# Editing a nanobody against a YHS domain protein

The target was the YHS domain-containing (seleno)protein of *Aestuariivivens sediminis*.

Target sequence: MKLVNFLFVLLSIPALCQTLDYNSKKGLAVEGYDVVSYFNNEPKKGLKKFAIHVDNITYLFSSKENLISFRDNPEKYMPQYGGYCAYAVALKGKKVSIDPKTYKIIHDKLYLFYKGWGANTLDLWNEENEEIVLNKGDKNWHIIQFKK

Starting nanobody, numbered sequentially along the chain: EVQLQASGGGLVQAGGSLRLSCAASGRTSSIKYMAWFRQAPGKEREFVTAISWIDGSTSYTDSVKGRFTISRDNAKNTVYLEMNSLKPEDTAVYYCATTDPSKRFSGPNDLVYAYWGQGTQVTVSS

The two are predicted to dock like this:
Amino acid sequence: MKLVNFLFVLLSIPALCQTLDYNSKKGLAVEGYDVVSYFNNEPKKGLKKFAIHVDNITYLFSSKENLISFRDNPEKYMPQYGGYCAYAVALKGKKVSIDPKTYKIIHDKLYLFYKGWGANTLDLWNEENEEIVLNKGDKNWHIIQFKK
Amino acid sequence: EVQLQASGGGLVQAGGSLRLSCAASGRTSSIKYMAWFRQAPGKEREFVTAISWIDGSTSYTDSVKGRFTISRDNAKNTVYLEMNSLKPEDTAVYYCATTDPSKRFSGPNDLVYAYWGQGTQVTVSS
């Protein structure tokens, strides 16, 4: 009788919720670059007047049309692997920041890469078999995709 | 599926005060953000203020900071806009709006808001 009530209190602790992790810098996705513009091979900085807040992360767009495109189909335009370096996710299983101008569109999806300190991880990515590293990246992202 | 009803507009002298209400009905449990916009004759609709249902945080356009206060009543699914020190340039139709609950979008751009109330007229005479 008494022990059952005590056990029910312990079992009522809510389950932990897992939140997807997204790379941001000063609250901006992709340092304020318009994620839709990459699909026209001309990445552009967005404007503050064309903004969508997704939770605590701000996406900026360079045009009304691009804002509408993202609004209507955000999954198409959001960078893969949470906007972290695709090379680091695929080959290292790690979340690493990116250079907004170092990117690749693969199978109609946006991938971003680190470039700095004499390293260009898009070049390193291109030295690999792309379908193999995409498969590794997809598997690794599934493991690390949540905030700690 | 959310219906919004804005009320409380009227005619007021410059320096005066008004309180607007926006009552939500329908699928109100899904509301994440509510905002006030306004549109003066011949002008584009502009953001005034918003409040988060998630953490209660607020934002204001610069021209109303310190004069307007947004608040909510958790039990009534209603937001209020307290407007003080009103100026003739505050004359507009005021609209309340909420975002699509299936997306966690917010912000000052009216394109982000999916459900809109009918407006209530505020007129500030000099």

Every structure and binding outcome here comes from computation, not experiment.

## The middle of CDR3, and CDR2

Step 1 changed G to L at position 107 and N to T at position 109, both in the nanobody's CDR3, and was predicted to be tolerated. G107 had grazed target H53, while N109 had hydrogen-bonded to the backbone of target K49 and rested against L67. The nanobody now bound in a different pose, with T109 against target W117 and L107 lacking a steady partner. With no gain, the starting sequence remained the working design.

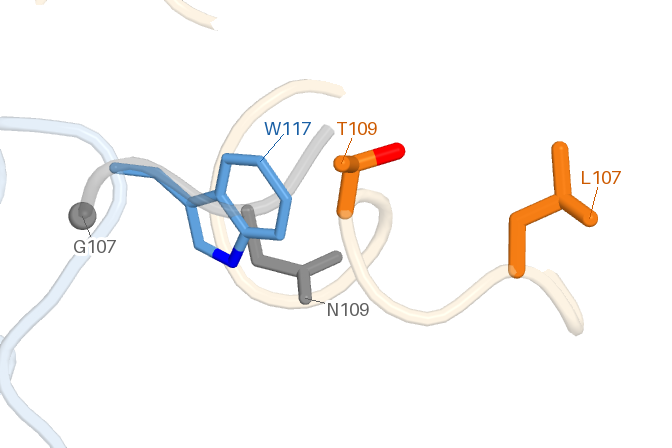
G to L at 107 and N to T at 109 near target W117, with the old binder laid onto the new pose, old side chains gray, new ones orange and target residues blue. Dashes in these pictures mark polar contacts in a single prediction; the description keeps to bonds found in a majority of the models.

Step 2 made F to W at position 105 and G to Q at position 107, leaving predicted binding about level. F105 had lain against target I52, V54, F70, R71 and P74, a largely hydrophobic patch well suited to a phenyl ring. The pose changed, W105 had no lasting contact, and Q107 only brushed target K94. The tie therefore did not show that tryptophan fitted the patch, and neither edit was kept.

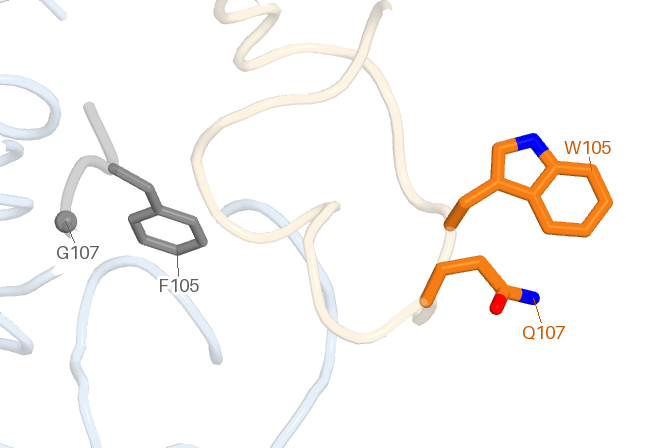
F to W at 105 and G to Q at 107, with the old binder laid onto the new pose and no target residue close enough to draw.

Step 3 combined S to R at position 52, in CDR2, with P to T at position 108, and was superior by the score. Nanobody R52 just reached target N56, where serine had had no steady contact. T108 gave up proline's faint contact with target H53, and nanobody V112 loosened from target I52. These small shifts did not explain the gain. Both edits entered the working design.

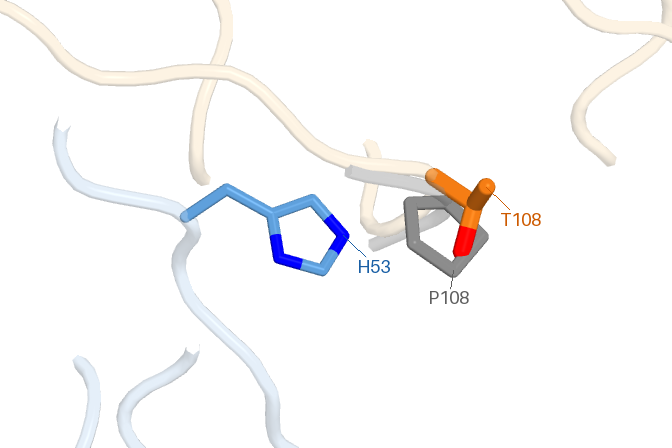
P to T at 108, beside target H53.

In step 4, F to W at position 105 and S to K at position 106 gave weaker predicted binding. S106 had formed a backbone-to-backbone hydrogen bond with target H53, on a strand next to the patch under F105. Both anchors disappeared in a new pose, where W105 lay against target A88, K92 and K94 and K106 had no steady partner. The pair was discarded.

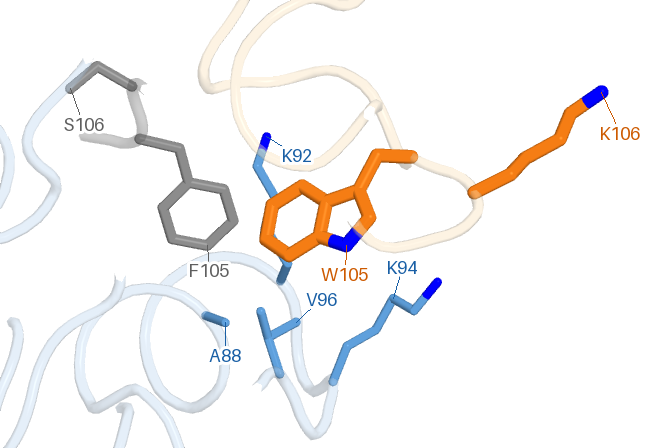
F to W at 105 and S to K at 106 with target A88, K92, K94 and V96, the old binder laid onto the new pose.

Step 5, R to H at position 52 with R to I at position 104, was inferior by the score. R104 had held target D55 through a salt bridge, packing and a backbone hydrogen bond, and isoleucine cannot supply that positive charge. In the altered pose, I104 merely skimmed target K92 and L124, while nanobody H52 lay against target D123 and hydrogen-bonded to E127. These contacts apparently did not compensate, and the working design stayed unchanged.

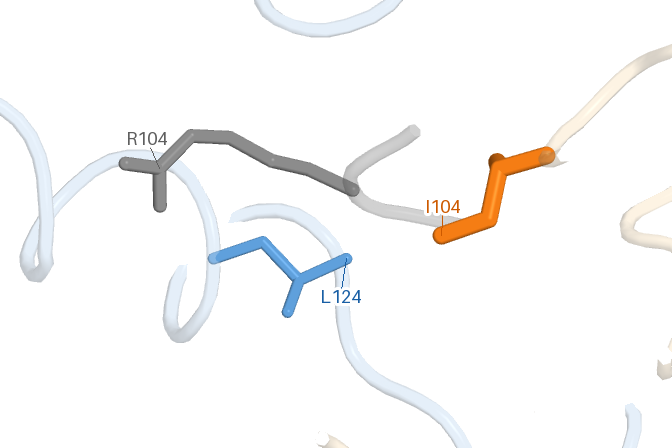
R to I at 104 near target L124, with the old binder laid onto the new pose.

## CDR3 along the target's helix and strand

Step 6 introduced L to D at position 111 and V to I at position 112, which was predicted to be damaging. L111 had nestled against target K64, L67 and I68 on a helix, with its backbone hydrogen-bonded to R71. A short, charged aspartate is a poor substitute on such a greasy surface. The nanobody shifted, leaving D111 without steady contact and I112 against target Y114 and A119. Neither edit was retained.

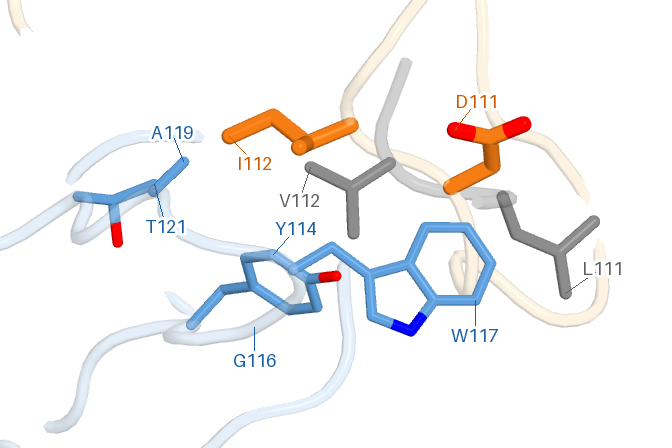
L to D at 111 and V to I at 112 with target Y114, W117 and A119, the old binder laid onto the new pose.

Predicted binding was much weaker in step 7, after K to Y at position 103 and S to M at position 106. K103 had hydrogen-bonded to the backbone of target R71, whereas Y103 packed against R71 and bonded to both R71 and D72. M106 kept the backbone bond to target H53 and added packing there. Between them, however, nanobody R104 lost its backbone bond, packing and salt bridge with target D55. That loss probably outweighed the additions, and the pair was dropped.

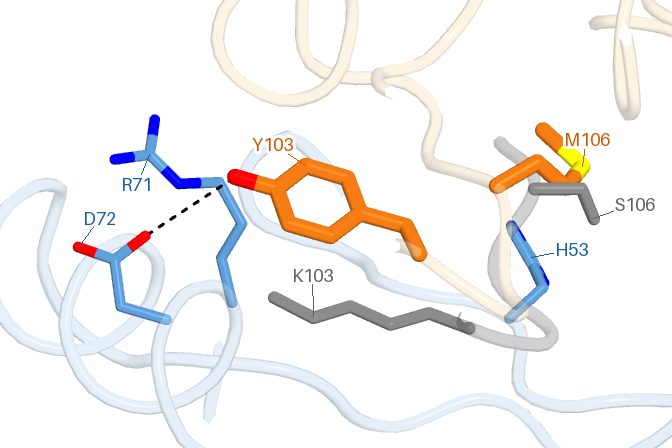
K to Y at 103 and S to M at 106, with target H53, R71 and D72.

Step 8 paired N to Q at position 109 with V to S at position 112 and was far inferior by the score. No reliable pose emerged. Glutamine's extra length may have spoiled the bond N109 made to the backbone of target K49, and serine removed a hydrophobic side chain near target A51 and I52. Their effects could not be separated, and both were rejected.

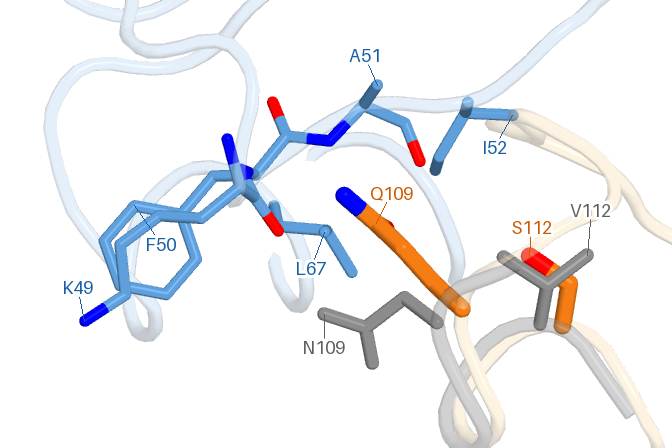
N to Q at 109 and V to S at 112, laid onto the earlier pose near target K49, A51, I52 and L67.

Step 9 tried G to T at position 107 and L to W at position 111, and was predicted to be severely damaging. The nanobody could not be placed with confidence. Tryptophan is hydrophobic, but may have been too broad for leucine's place on the target helix, and threonine restricts the backbone more than glycine does. The working design stood.

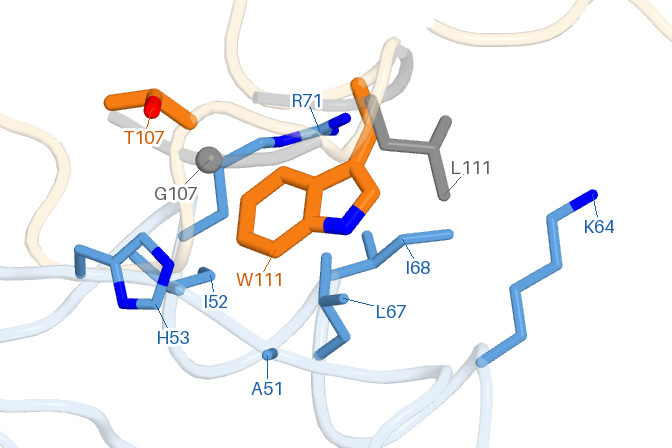
G to T at 107 and L to W at 111, laid onto the earlier pose near target H53, K64, L67, I68 and R71.

With F to V at position 105 and L to P at position 111, step 10 gave far weaker predicted binding. No dependable complex was found, and the edits were set aside. Both main hydrophobic anchors had changed at once: valine would cover less of the patch around target I52 and F70, and proline would constrain the loop where its backbone had bonded to target R71.

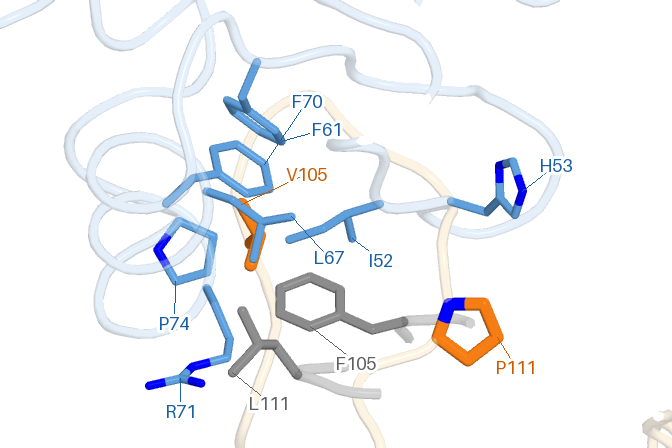
F to V at 105 and L to P at 111, laid onto the earlier pose near target I52, L67, F70, R71 and P74.

Step 11 brought F to W at position 105 together with G to D at position 107, and proved greatly inferior by the score. The pose was too uncertain to assign contacts, and neither edit was kept. With three different partner edits, W105 had never settled into phenylalanine's patch, which suggested that the larger ring fitted it poorly.

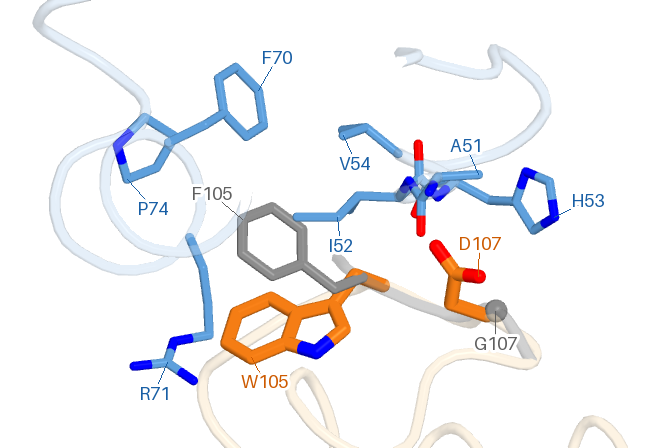
F to W at 105 and G to D at 107, laid onto the earlier pose near target I52, H53, V54, F70 and P74.

In step 12, L to Q at position 111 and V to R at position 112 were predicted to be highly damaging. Polar Q111 kept none of leucine's contacts with the target helix. The nanobody adopted another pose, with R112 against target E127 and hydrogen-bonded to the backbone of E128. This acidic stretch suited arginine but seemed a poor exchange for the original site, so the pair was abandoned.

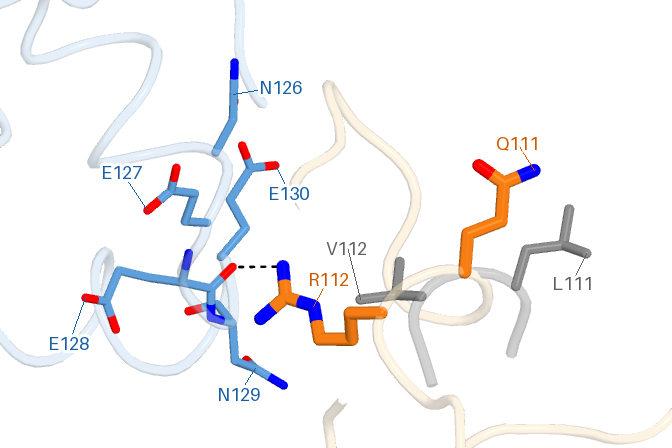
L to Q at 111 and V to R at 112 with target N126, E127, E128 and E130, the old binder laid onto the new pose.

Step 13 made R to Y at position 104 and L to I at position 111, and predicted binding was weaker. The salt bridge to target D55 vanished as the pose changed, with Y104 glancing off target K92, G93 and K94 and I111 resting on Y114. Isoleucine branches closer to the backbone than leucine and might have packed differently, but the lost charge could equally have been responsible. Neither edit was carried forward.

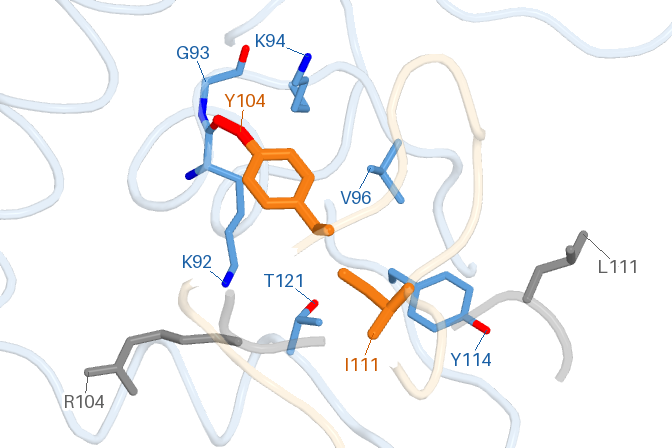
R to Y at 104 and L to I at 111 with target K92, G93, K94 and Y114, the old binder laid onto the new pose.

## The ends of CDR3, and CDR1

Step 14 joined K to Y at position 103 with A to N at position 114, and was predicted to be advantageous. In place of lysine's bond to the backbone of target R71, Y103 packed against target P74 and E75 and hydrogen-bonded to E75, plausibly using both its ring and its hydroxyl. N114 lightly touched target R71 and D72, where alanine had had no steady contact.

Nanobody R104 lost its backbone bond to target D55 but, unlike in step 7, kept the salt bridge, and L111 slipped off target L67. Both edits joined the working design. Y103 was evidently compatible with a good interface, which cast suspicion on M106 in step 7.

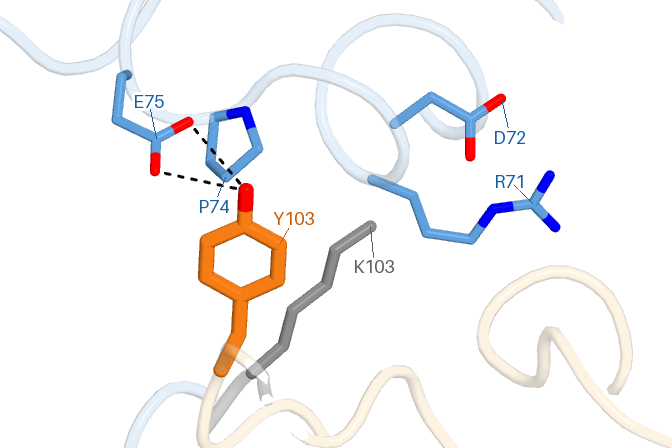
K to Y at 103, with target R71, D72, P74 and E75.

Step 15, T to V at position 99 and S to G at position 102, was inferior by the score. Neither position had steady target contact before or after, and nanobody N114 even gained packing against target R71, so the contacts did not account for the decline. Glycine may have made the loop too flexible. The pair was not kept.

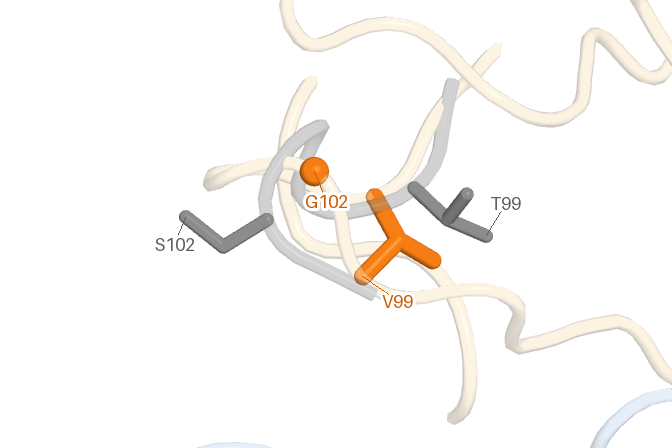
T to V at 99 and S to G at 102, with no target residue close enough to draw.

Predicted binding was stronger in step 16, which made K to Y at position 32, in CDR1, and T to V at position 99. Y32 brushed target D55, whereas lysine had had no steady contact, and V99 stayed clear of the target. Nanobody R104 regained its backbone bond to D55, perhaps because the loop was better supported. V99 had now appeared in both a loss and a gain, so its own contribution was unresolved. Both edits passed into the working design.

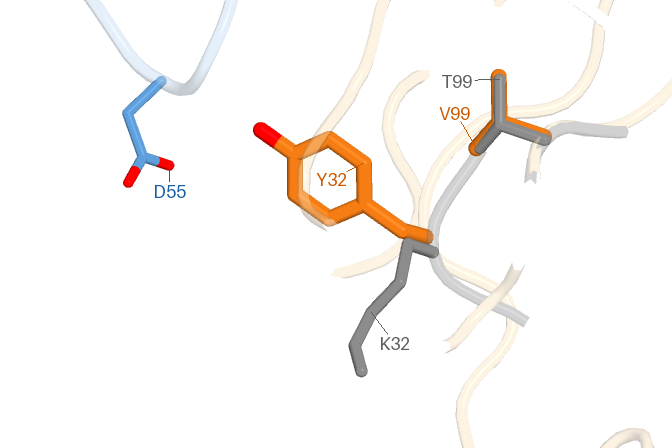
K to Y at 32 and T to V at 99, with target D55.

## The loop beside target H53

Step 17 changed S to T at position 106 and G to V at position 107, and was far inferior by the score. No trustworthy pose remained. Two adjacent beta-branched residues may have hindered the backbone shape that let S106 bond to target H53. The working design was left as it was.

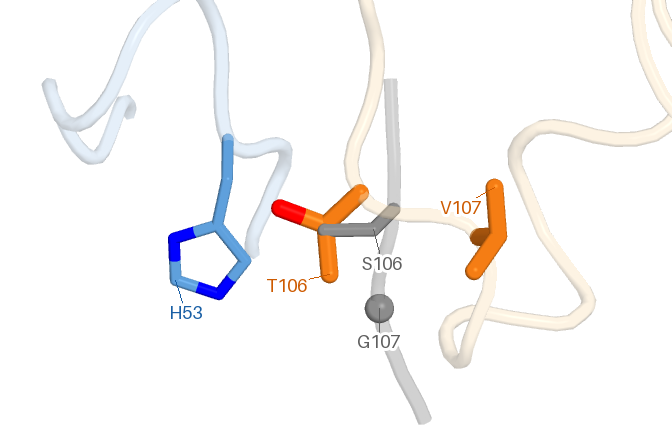
S to T at 106 and G to V at 107, beside target H53.

Step 18 made S to I at position 106 and N to T at position 114, giving weaker predicted binding. I106 preserved the backbone bond to target H53 and added packing, while T114 only grazed target R71. Nanobody R104 lost its backbone bond and packing with target D55. As in step 7, a larger residue at 106 coincided with a poorer hold on D55, suggesting that it displaced the loop. Both edits were rejected.

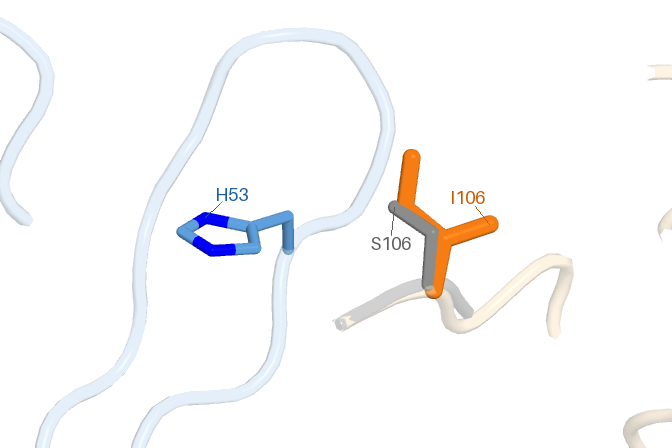
S to I at 106, beside target H53.

## The resulting interface

The best design came from step 16. It carried K to Y at position 32, S to R at 52, T to V at 99, K to Y at 103, P to T at 108 and A to N at 114. It was far superior to the start by the score, and its interface was predicted with confidence.

Final sequence: EVQLQASGGGLVQAGGSLRLSCAASGRTSSIYYMAWFRQAPGKEREFVTAIRWIDGSTSYTDSVKGRFTISRDNAKNTVYLEMNSLKPEDTAVYYCATVDPSYRFSGTNDLVYNYWGQGTQVTVSS

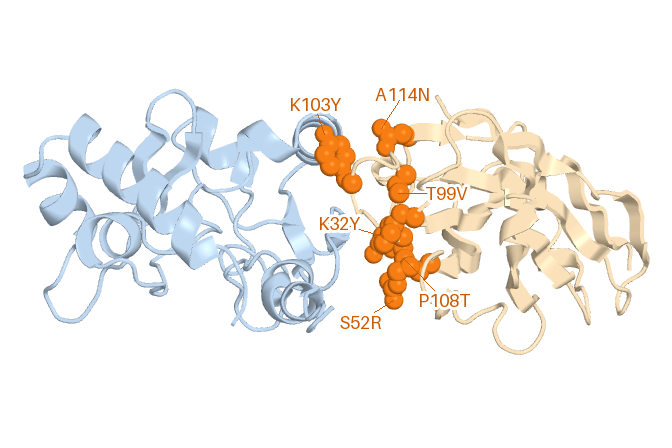
The whole final complex, with the target pale blue, the binder pale orange and side chains that differ from the start as orange spheres.

The predictions favored a CDR3 spanning the target's strand around H53 and the neighboring helical surface. Two hydrophobic nanobody residues anchored it: phenylalanine at 105 on target I52, V54, F70, R71 and P74, and leucine at 111 on target K64 and I68, with a backbone bond to R71. The polar contacts called for arginine at 104 against target D55, a small serine at 106 pairing its backbone with target H53, and asparagine at 109 bonding to the backbone of target K49. Tyrosine at 103 added packing and a hydrogen bond at target P74 and E75.

The predictions argued against resizing F105, replacing L111, removing the charge at 104 or enlarging S106. Glycine was the safest choice at 107, since every variant replacing it changed pose or had no reliable one. Because edits always came in pairs, these preferences remained inferences. Overall, the predictions favored preserving this core and editing around it, without trading the hold on target D55 for extra packing nearby.